Q: The target is a VbhA antitoxin domain-containing protein from Kocuria dechangensis: MNISAMTAPELEKHLKDITAEQARRRDPAANAIPDEDRNEYLAAMSNGALQVDTDYIRQELFRHDADTRRSRAYFN
The starting binder is a nanobody: QVQLVESGGGLVQAGGSLRLSCAASGSIRFILGMGWYRQAPGKQRELVATIMIIAGIEYADSVKGRFTISRDNAKNTVYLQMNSLKPEDTAVYYCRHYVLTGSISNLYWGQGTQVTVSS

The predicted pose of the binder on its target:
């Protein structure tokens, strides 16, 4: 499995889902959802693992954004 | 649809070893990780080990140092090497593949593979 094959929209969706899971853990009463609606991947991760994913995805999105800006500037 | 095939269970004496396999097939482009769970009779299903694409490997405290999870990326297969087995490891073992595009309801539990550890 190769994370570098994920597109920017896929990475953005994953980051959004991680952020929601982190928010849910900080305030379960305010952010409660039915257990069957929770993402099983995120539910299985430790808080530390969620943060590792967050940090990596933000770096990858930064790389994607830099490549997009370079391509746009080069051909515009 | 993702299909899972668990294998490698059996009857083994305490102190012995088993190697479980979990292969996934179907539409699995965005697998974010894999995990092993187990369920003993009368107990809740518990997470044993995970291997995540970014965060790496984590184990339940009860199996650290005895179990090793690994993955063959080309085959989308995860393995669980179980060493120094104890009677309390007796359970049905299930694997799960975690996918980006699915909710939990899009994944299913297979039949699992029985591990029985005799004293």
What is the site like?

A: It is mostly helical, mixing hydrophobic target residues such as Met6, Tyr41 and Ala49 with charged ones such as Glu10, Glu40 and Asp53. Numbering is sequential along each chain. All structures and binding effects here are computed, not measured.

Q: Call the best binder so far the template. In the first trial, is Gly33→Met/Arg96→Asn/Leu100→Val/Ile104→Trp an upgrade?

A: No, more of a predicted sidegrade, so the start remains the template. Neither design has a reliable pose, so contacts offer no explanation.

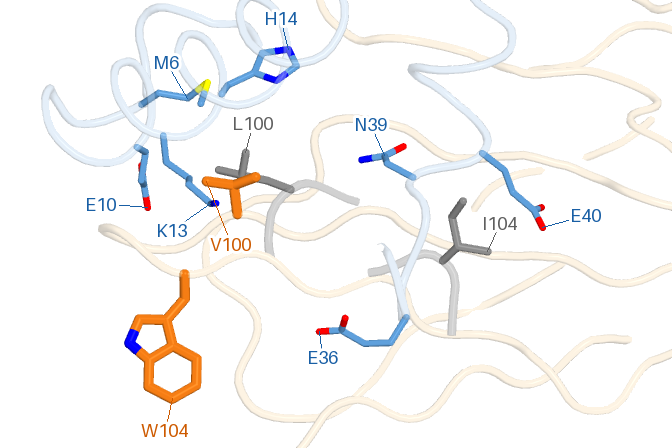
Leu100→Val/Ile104→Trp with target Glu10, His14 and Asn39; old side chains are gray, new ones orange and target residues blue. The close-ups each come from a single predicted structure, whose polar contacts are dashed; only those that persist from model to model count as bonds in the text.

Q: Does Phe30→Lys/Ile53→Ser disrupt association with the target?

A: Yes, predicted association is disrupted. Making these CDR1 and CDR2 positions polar may remove useful hydrophobic surface, but both poses are too uncertain to tell.

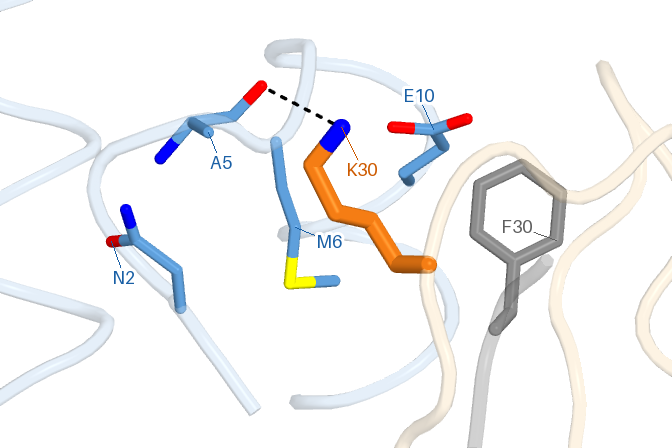
Phe30→Lys with target Ala5, Met6 and Glu10.

Q: Characterise the binding outcome of Leu32→Met/Gly33→Met.

A: Essentially unchanged binding is predicted, and the template stays. Flexible methionines in CDR1 leave the binder's placement unresolved.

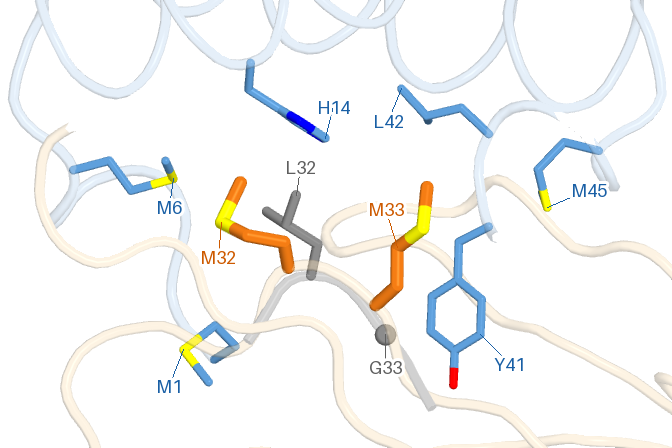
Leu32→Met/Gly33→Met with target Met6, His14 and Tyr41.

Q: Is binding preserved, improved or reduced following Ile53→Leu/Ile54→Gly?

A: Improved, in the prediction, making this the template. A credible pose emerges: binder Leu53 rests against target Ile3 and Tyr56, and both new residues hydrogen-bond through their backbones to target Asp53. Shedding isoleucines, which branch close to the backbone, may let CDR2 settle against the helix.

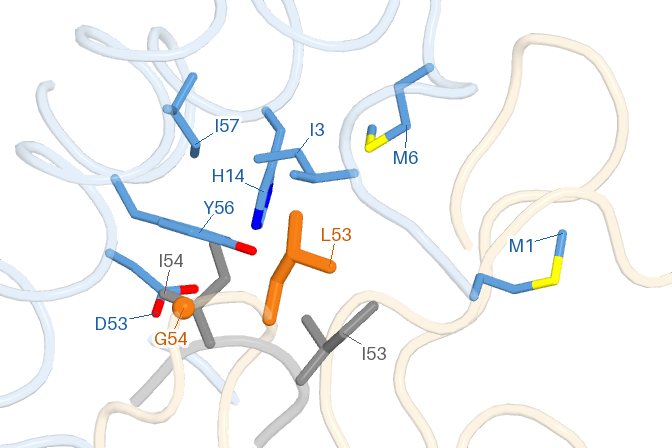
Ile53→Leu/Ile54→Gly with target Ile3, Asp53 and Tyr56.

Q: Tell me if Arg29→His/Leu32→Asp/Gly33→His/Gly102→Lys compromises binding.

A: Yes, predicted binding is severely compromised, and the pose becomes uncertain. The template's Arg29 forms a salt bridge with target Glu10 and hydrogen-bonds to target Ala5's backbone, while its Leu32 meets target His14. Losing that bridge and putting charge at a packing position could both hurt.

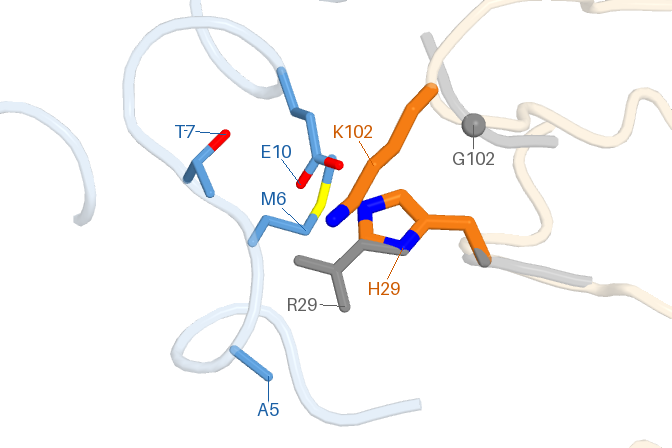
Arg29→His/Gly102→Lys, overlaid on the earlier pose, with target Ala5 and Glu10.

Q: Does Ile31→Val/Leu107→Ser compromise binding relative to the template?

A: No, it's a predicted improvement and becomes the template. Binder Val31 nestles against target Met1, which isoleucine only grazes, and Ser107 keeps leucine's contact with target Tyr41. Elsewhere, binder Leu53 gains target Ile57 while binder Met34 and Thr50 lose target Tyr41, so the cause is unclear.

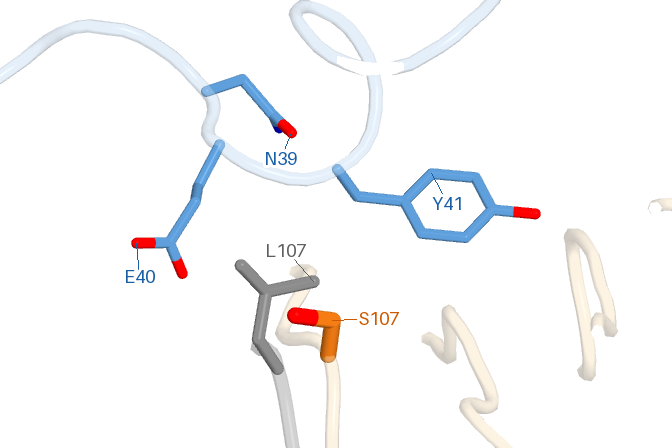
Leu107→Ser with target Asn39, Glu40 and Tyr41.

Q: Is Phe30→Val/Val31→Asn/Gly54→Lys/Glu58→Lys an upgrade?

A: No, a steep predicted downgrade, without a dependable pose. The template's Phe30 and Val31 cover the target's N-terminus, and its Gly54 and Glu58 hydrogen-bond to target Asp53 and Ser46, respectively. CDR1 may lose hydrophobic coverage while the lysines disturb those bonds.

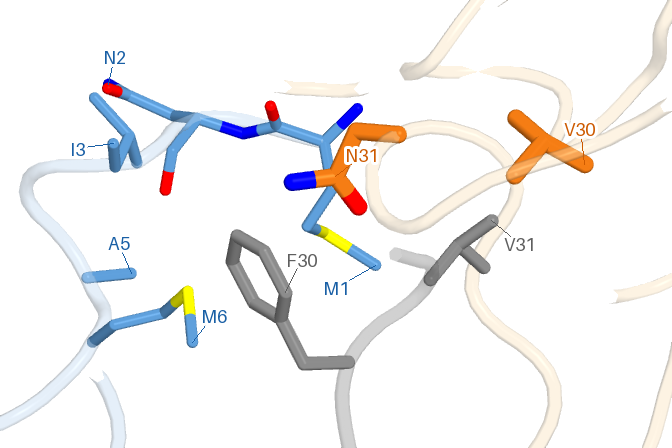
Phe30→Val/Val31→Asn, overlaid on the earlier pose, with target Met1, Ile3 and Met6.

Q: Does Gly33→Trp/Gly56→Leu/Tyr98→Phe/Leu100→Glu disrupt association?

A: Yes, modelled association is badly disrupted, leaving no clear pose. Binder Leu100 lies against target Glu10, which could repel a glutamate. The glycines skim target Tyr41 and Val52, where bulk may not fit, and phenylalanine lacks the hydroxyl for binder Tyr98's hydrogen bond to target Asn39.

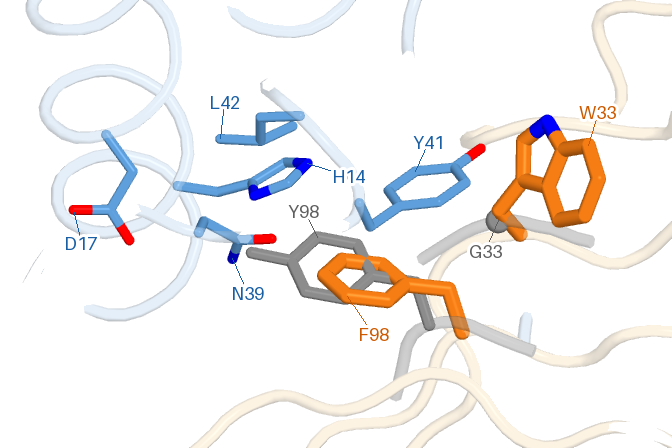
Tyr98→Phe/Gly33→Trp with target His14, Asn39 and Tyr41.

Q: Characterise the outcome of Arg96→Lys/Tyr98→Gly.

A: Greatly impaired binding is predicted, with uncertain placement. The template's Arg96 pairs with target Glu40, and its Tyr98 sits among target His14, Asn39, Tyr41 and Leu42. Lysine keeps the charge with less reach, and glycine removes the ring; either could matter.

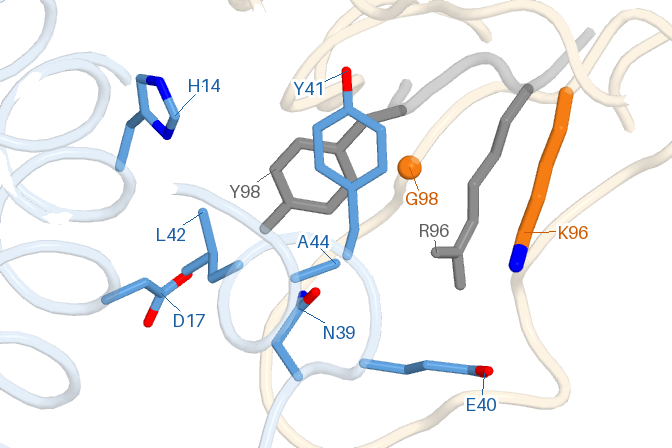
Arg96→Lys/Tyr98→Gly with target Glu40, Tyr41 and Leu42.

Q: Is binding preserved, improved or reduced following Met52→Tyr/Ala55→Gly/Glu58→Asp/Ser103→Gly?

A: Improved, as computed, and all four are carried forward. Binder Tyr52 keeps methionine's contacts with target Met45 and Ala49 and trades Asp53 for Tyr41. The shorter binder Asp58 adds a hydrogen bond to target Ser46's backbone, while the glycines merely brush target Asp53 and Lys13. Aromatic packing and a closer polar fit may both help.

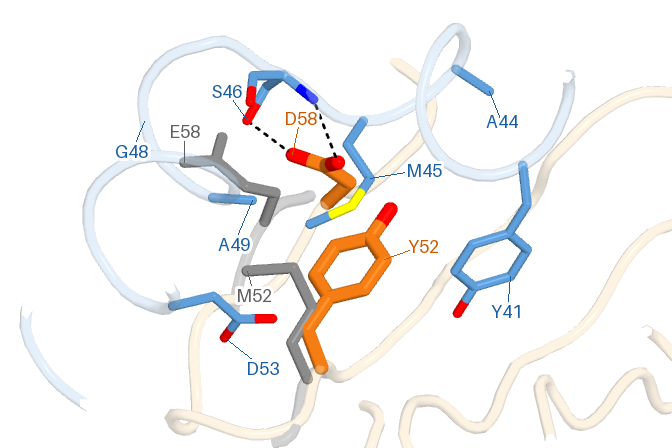
Met52→Tyr/Glu58→Asp with target Tyr41, Met45 and Ser46.

Q: Tell me if Leu53→Ile/Gly55→Tyr compromises binding.

A: Yes, predicted binding suffers heavily, and no trustworthy pose remains. The template's Leu53 touches target Met6, Tyr56 and Ile57, and its Gly55 lies by target Asp53. Altered branching or an added ring may crowd this loop.

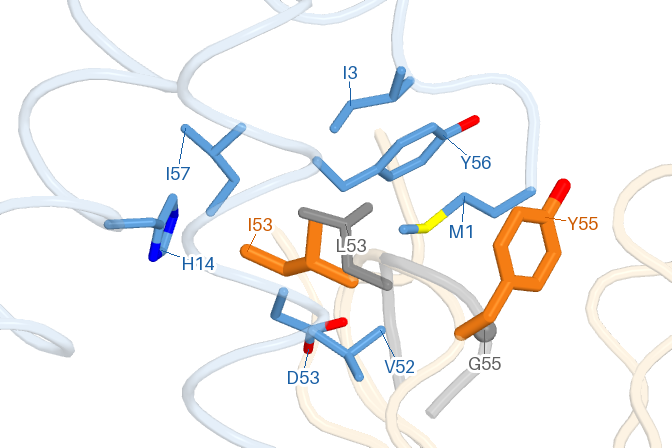
Leu53→Ile/Gly55→Tyr with target Asp53, Tyr56 and Ile57.

Q: Does Phe30→Gly/Leu32→Ile/Gly56→Ala/Ser105→Ile compromise binding relative to the template?

A: No, it's a predicted improvement and the new template. Binder Ile32 leaves target His14 for Tyr41, adding a backbone hydrogen bond, and binder Ile105 reaches that ring where serine has no steady contact. Binder Ala56 fits against target Ala49 and Val52 more fully than glycine. These gains may outweigh losing binder Phe30's packing with target Ala5 and Met6.

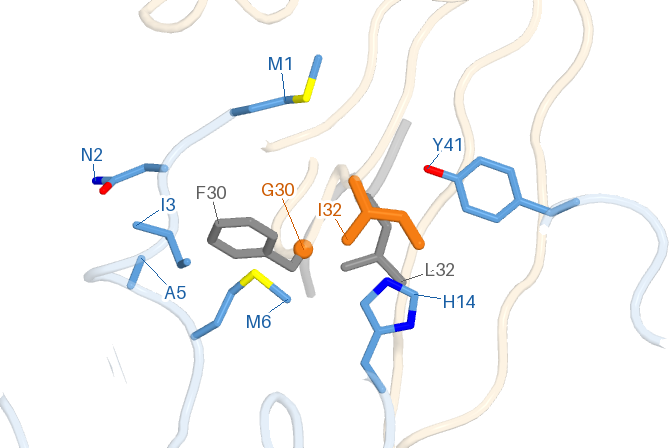
Phe30→Gly/Leu32→Ile with target Met6, His14 and Tyr41.

Q: Is Gly33→Tyr/Leu53→Phe/Ala56→Phe/Ile105→Tyr an upgrade?

A: No, a large predicted downgrade. The rings all find contacts, but the pose shifts: binder position 105 leaves target Tyr41 for Lys13 and Asp17, and binder Arg29 and Ile32 lose their hydrogen bonds to target Ala5 and Tyr41. The combined bulk probably displaces the binder.

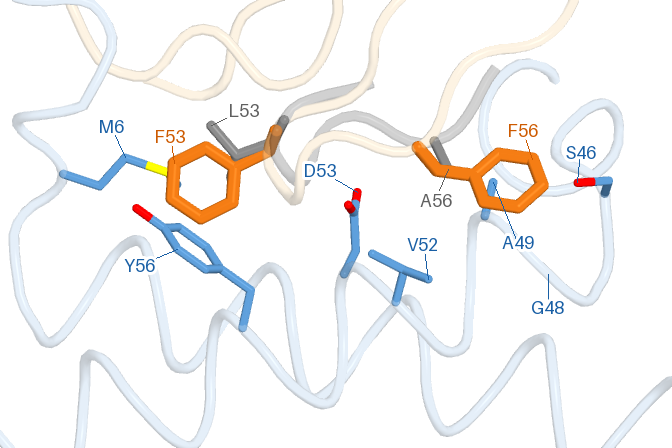
Leu53→Phe/Ala56→Phe with target Ala49, Val52 and Tyr56.

Q: Does Tyr52→Met/Gly103→Ser disrupt association?

A: Yes, predicted association is strongly disrupted. Binder position 52 loses target Tyr41 and binder Asp58 lets go of target Ser46, although binder Ser103 gains a backbone hydrogen bond to target Lys13. The tyrosine may brace CDR2, but this trial does not separate the two reversions.

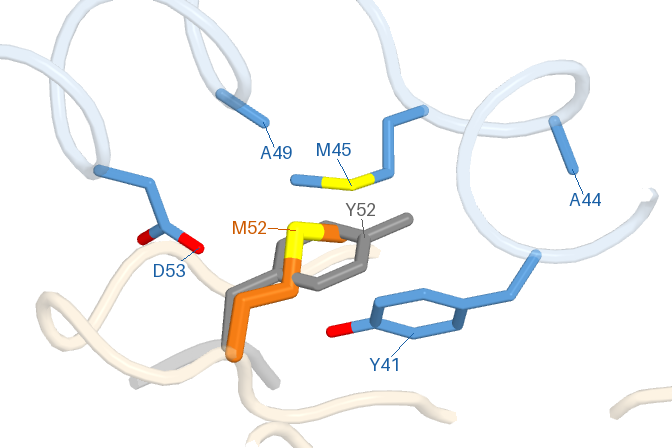
Tyr52→Met with target Tyr41, Met45 and Ala49.

Q: Characterise the outcome of Arg29→Tyr/Val31→Leu/Ile32→Phe/Ile105→Val.

A: Sharply impaired binding is expected. Binder Tyr29 still bonds to target Ala5 but cannot form the salt bridge to Glu10. Binder Phe32 and Val105 still touch target Tyr41, though the backbone hydrogen bond disappears, and binder Leu31 only grazes target Met1. Extra bulk seems a poor replacement for specific polar contacts.

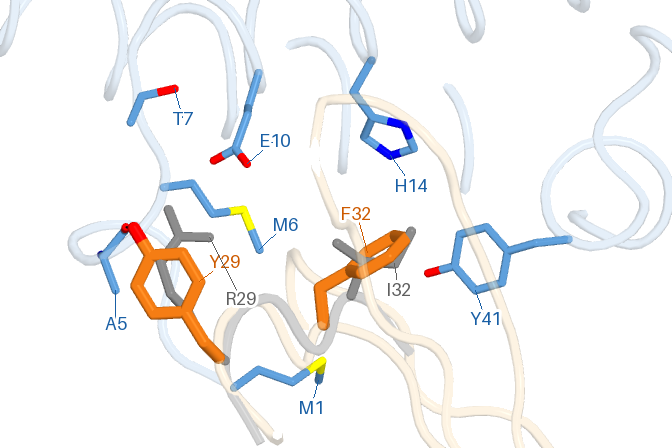
Arg29→Tyr/Ile32→Phe with target Ala5, Glu10 and Tyr41.

Q: Is binding preserved, improved or reduced following Ala56→Ser/Ile105→Thr?

A: Reduced, in the prediction. Binder Ser56 keeps target Ala49 but loses Val52, while binder Thr105 keeps target Tyr41 and adds a hydrogen bond to Asn39. Hydroxyls may be costly to bury against these hydrophobic patches.

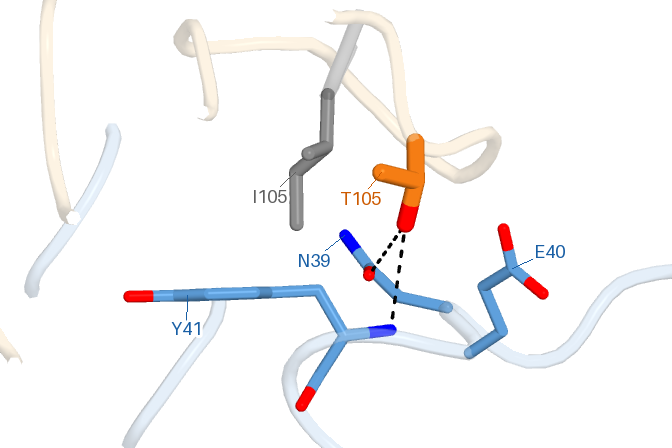
Ile105→Thr, with the old binder overlaid on the new pose, beside target Asn39 and Tyr41.

Q: Tell me if Leu53→Gly/Tyr98→Phe compromises binding.

A: Yes, predicted binding is compromised. Binder Gly53 scarcely reaches target Met1, Ile3 and Tyr56, which leucine presses against, whereas binder Phe98 retains target Tyr41. That suggests the missing leucine matters more, without isolating it.

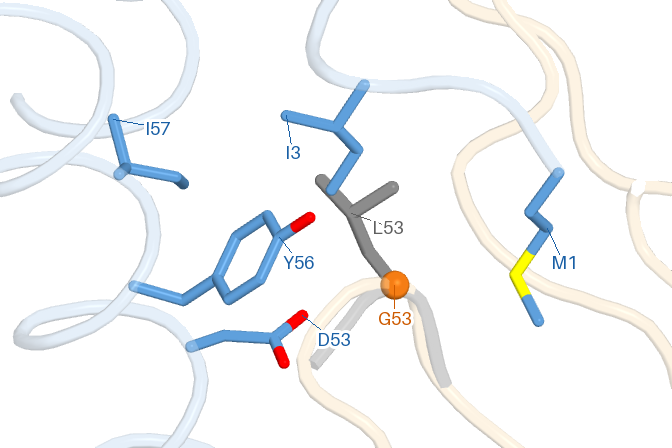
Leu53→Gly with target Met1, Ile3 and Tyr56.

Q: Which design comes out best overall?

A: The template from the twelfth trial, predicted to bind far better than the start: QVQLVESGGGLVQAGGSLRLSCAASGSIRGVIGMGWYRQAPGKQRELVATIYLGGAIDYADSVKGRFTISRDNAKNTVYLQMNSLKPEDTAVYYCRHYVLTGGIINSYWGQGTQVTVSS

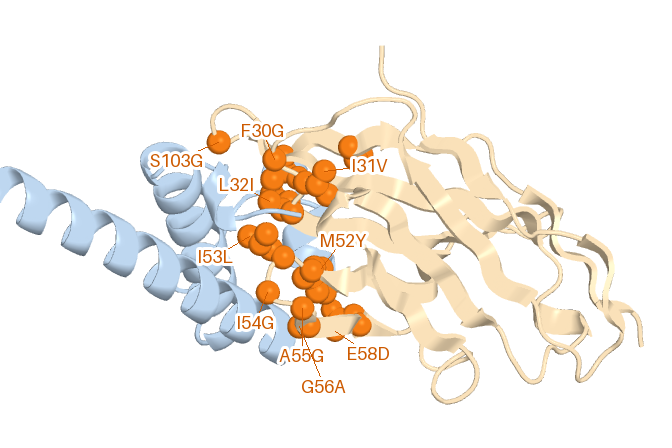
The final complex, with the target pale blue, the binder pale orange and side chains differing from the start as orange spheres.

Q: What does this target want from a binder?

A: The predictions favor surrounding target Tyr41 with aliphatic and aromatic side chains: binder Ile32, Tyr52, Tyr98 and Ile105. In CDR2, they favor Leu53 against target Ile3 and Tyr56, followed by small Gly54, Gly55 and Ala56. Binder Val31, Met34 and nearby framework residues hold target Met1, while binder Leu100 covers target Met6, Glu10 and His14. The favored polar anchors are binder Arg29 and Arg96, opposite target Glu10 and Glu40, and binder Asp58 at target Ser46.

The predictions disfavor designs that replace those arginines, add bulk at binder positions 33 or 54 to 56 once the pose is established, swap out Leu53, or put acids at binder positions 32 or 100. Because the substitutions always come in groups, each single-position preference remains an inference.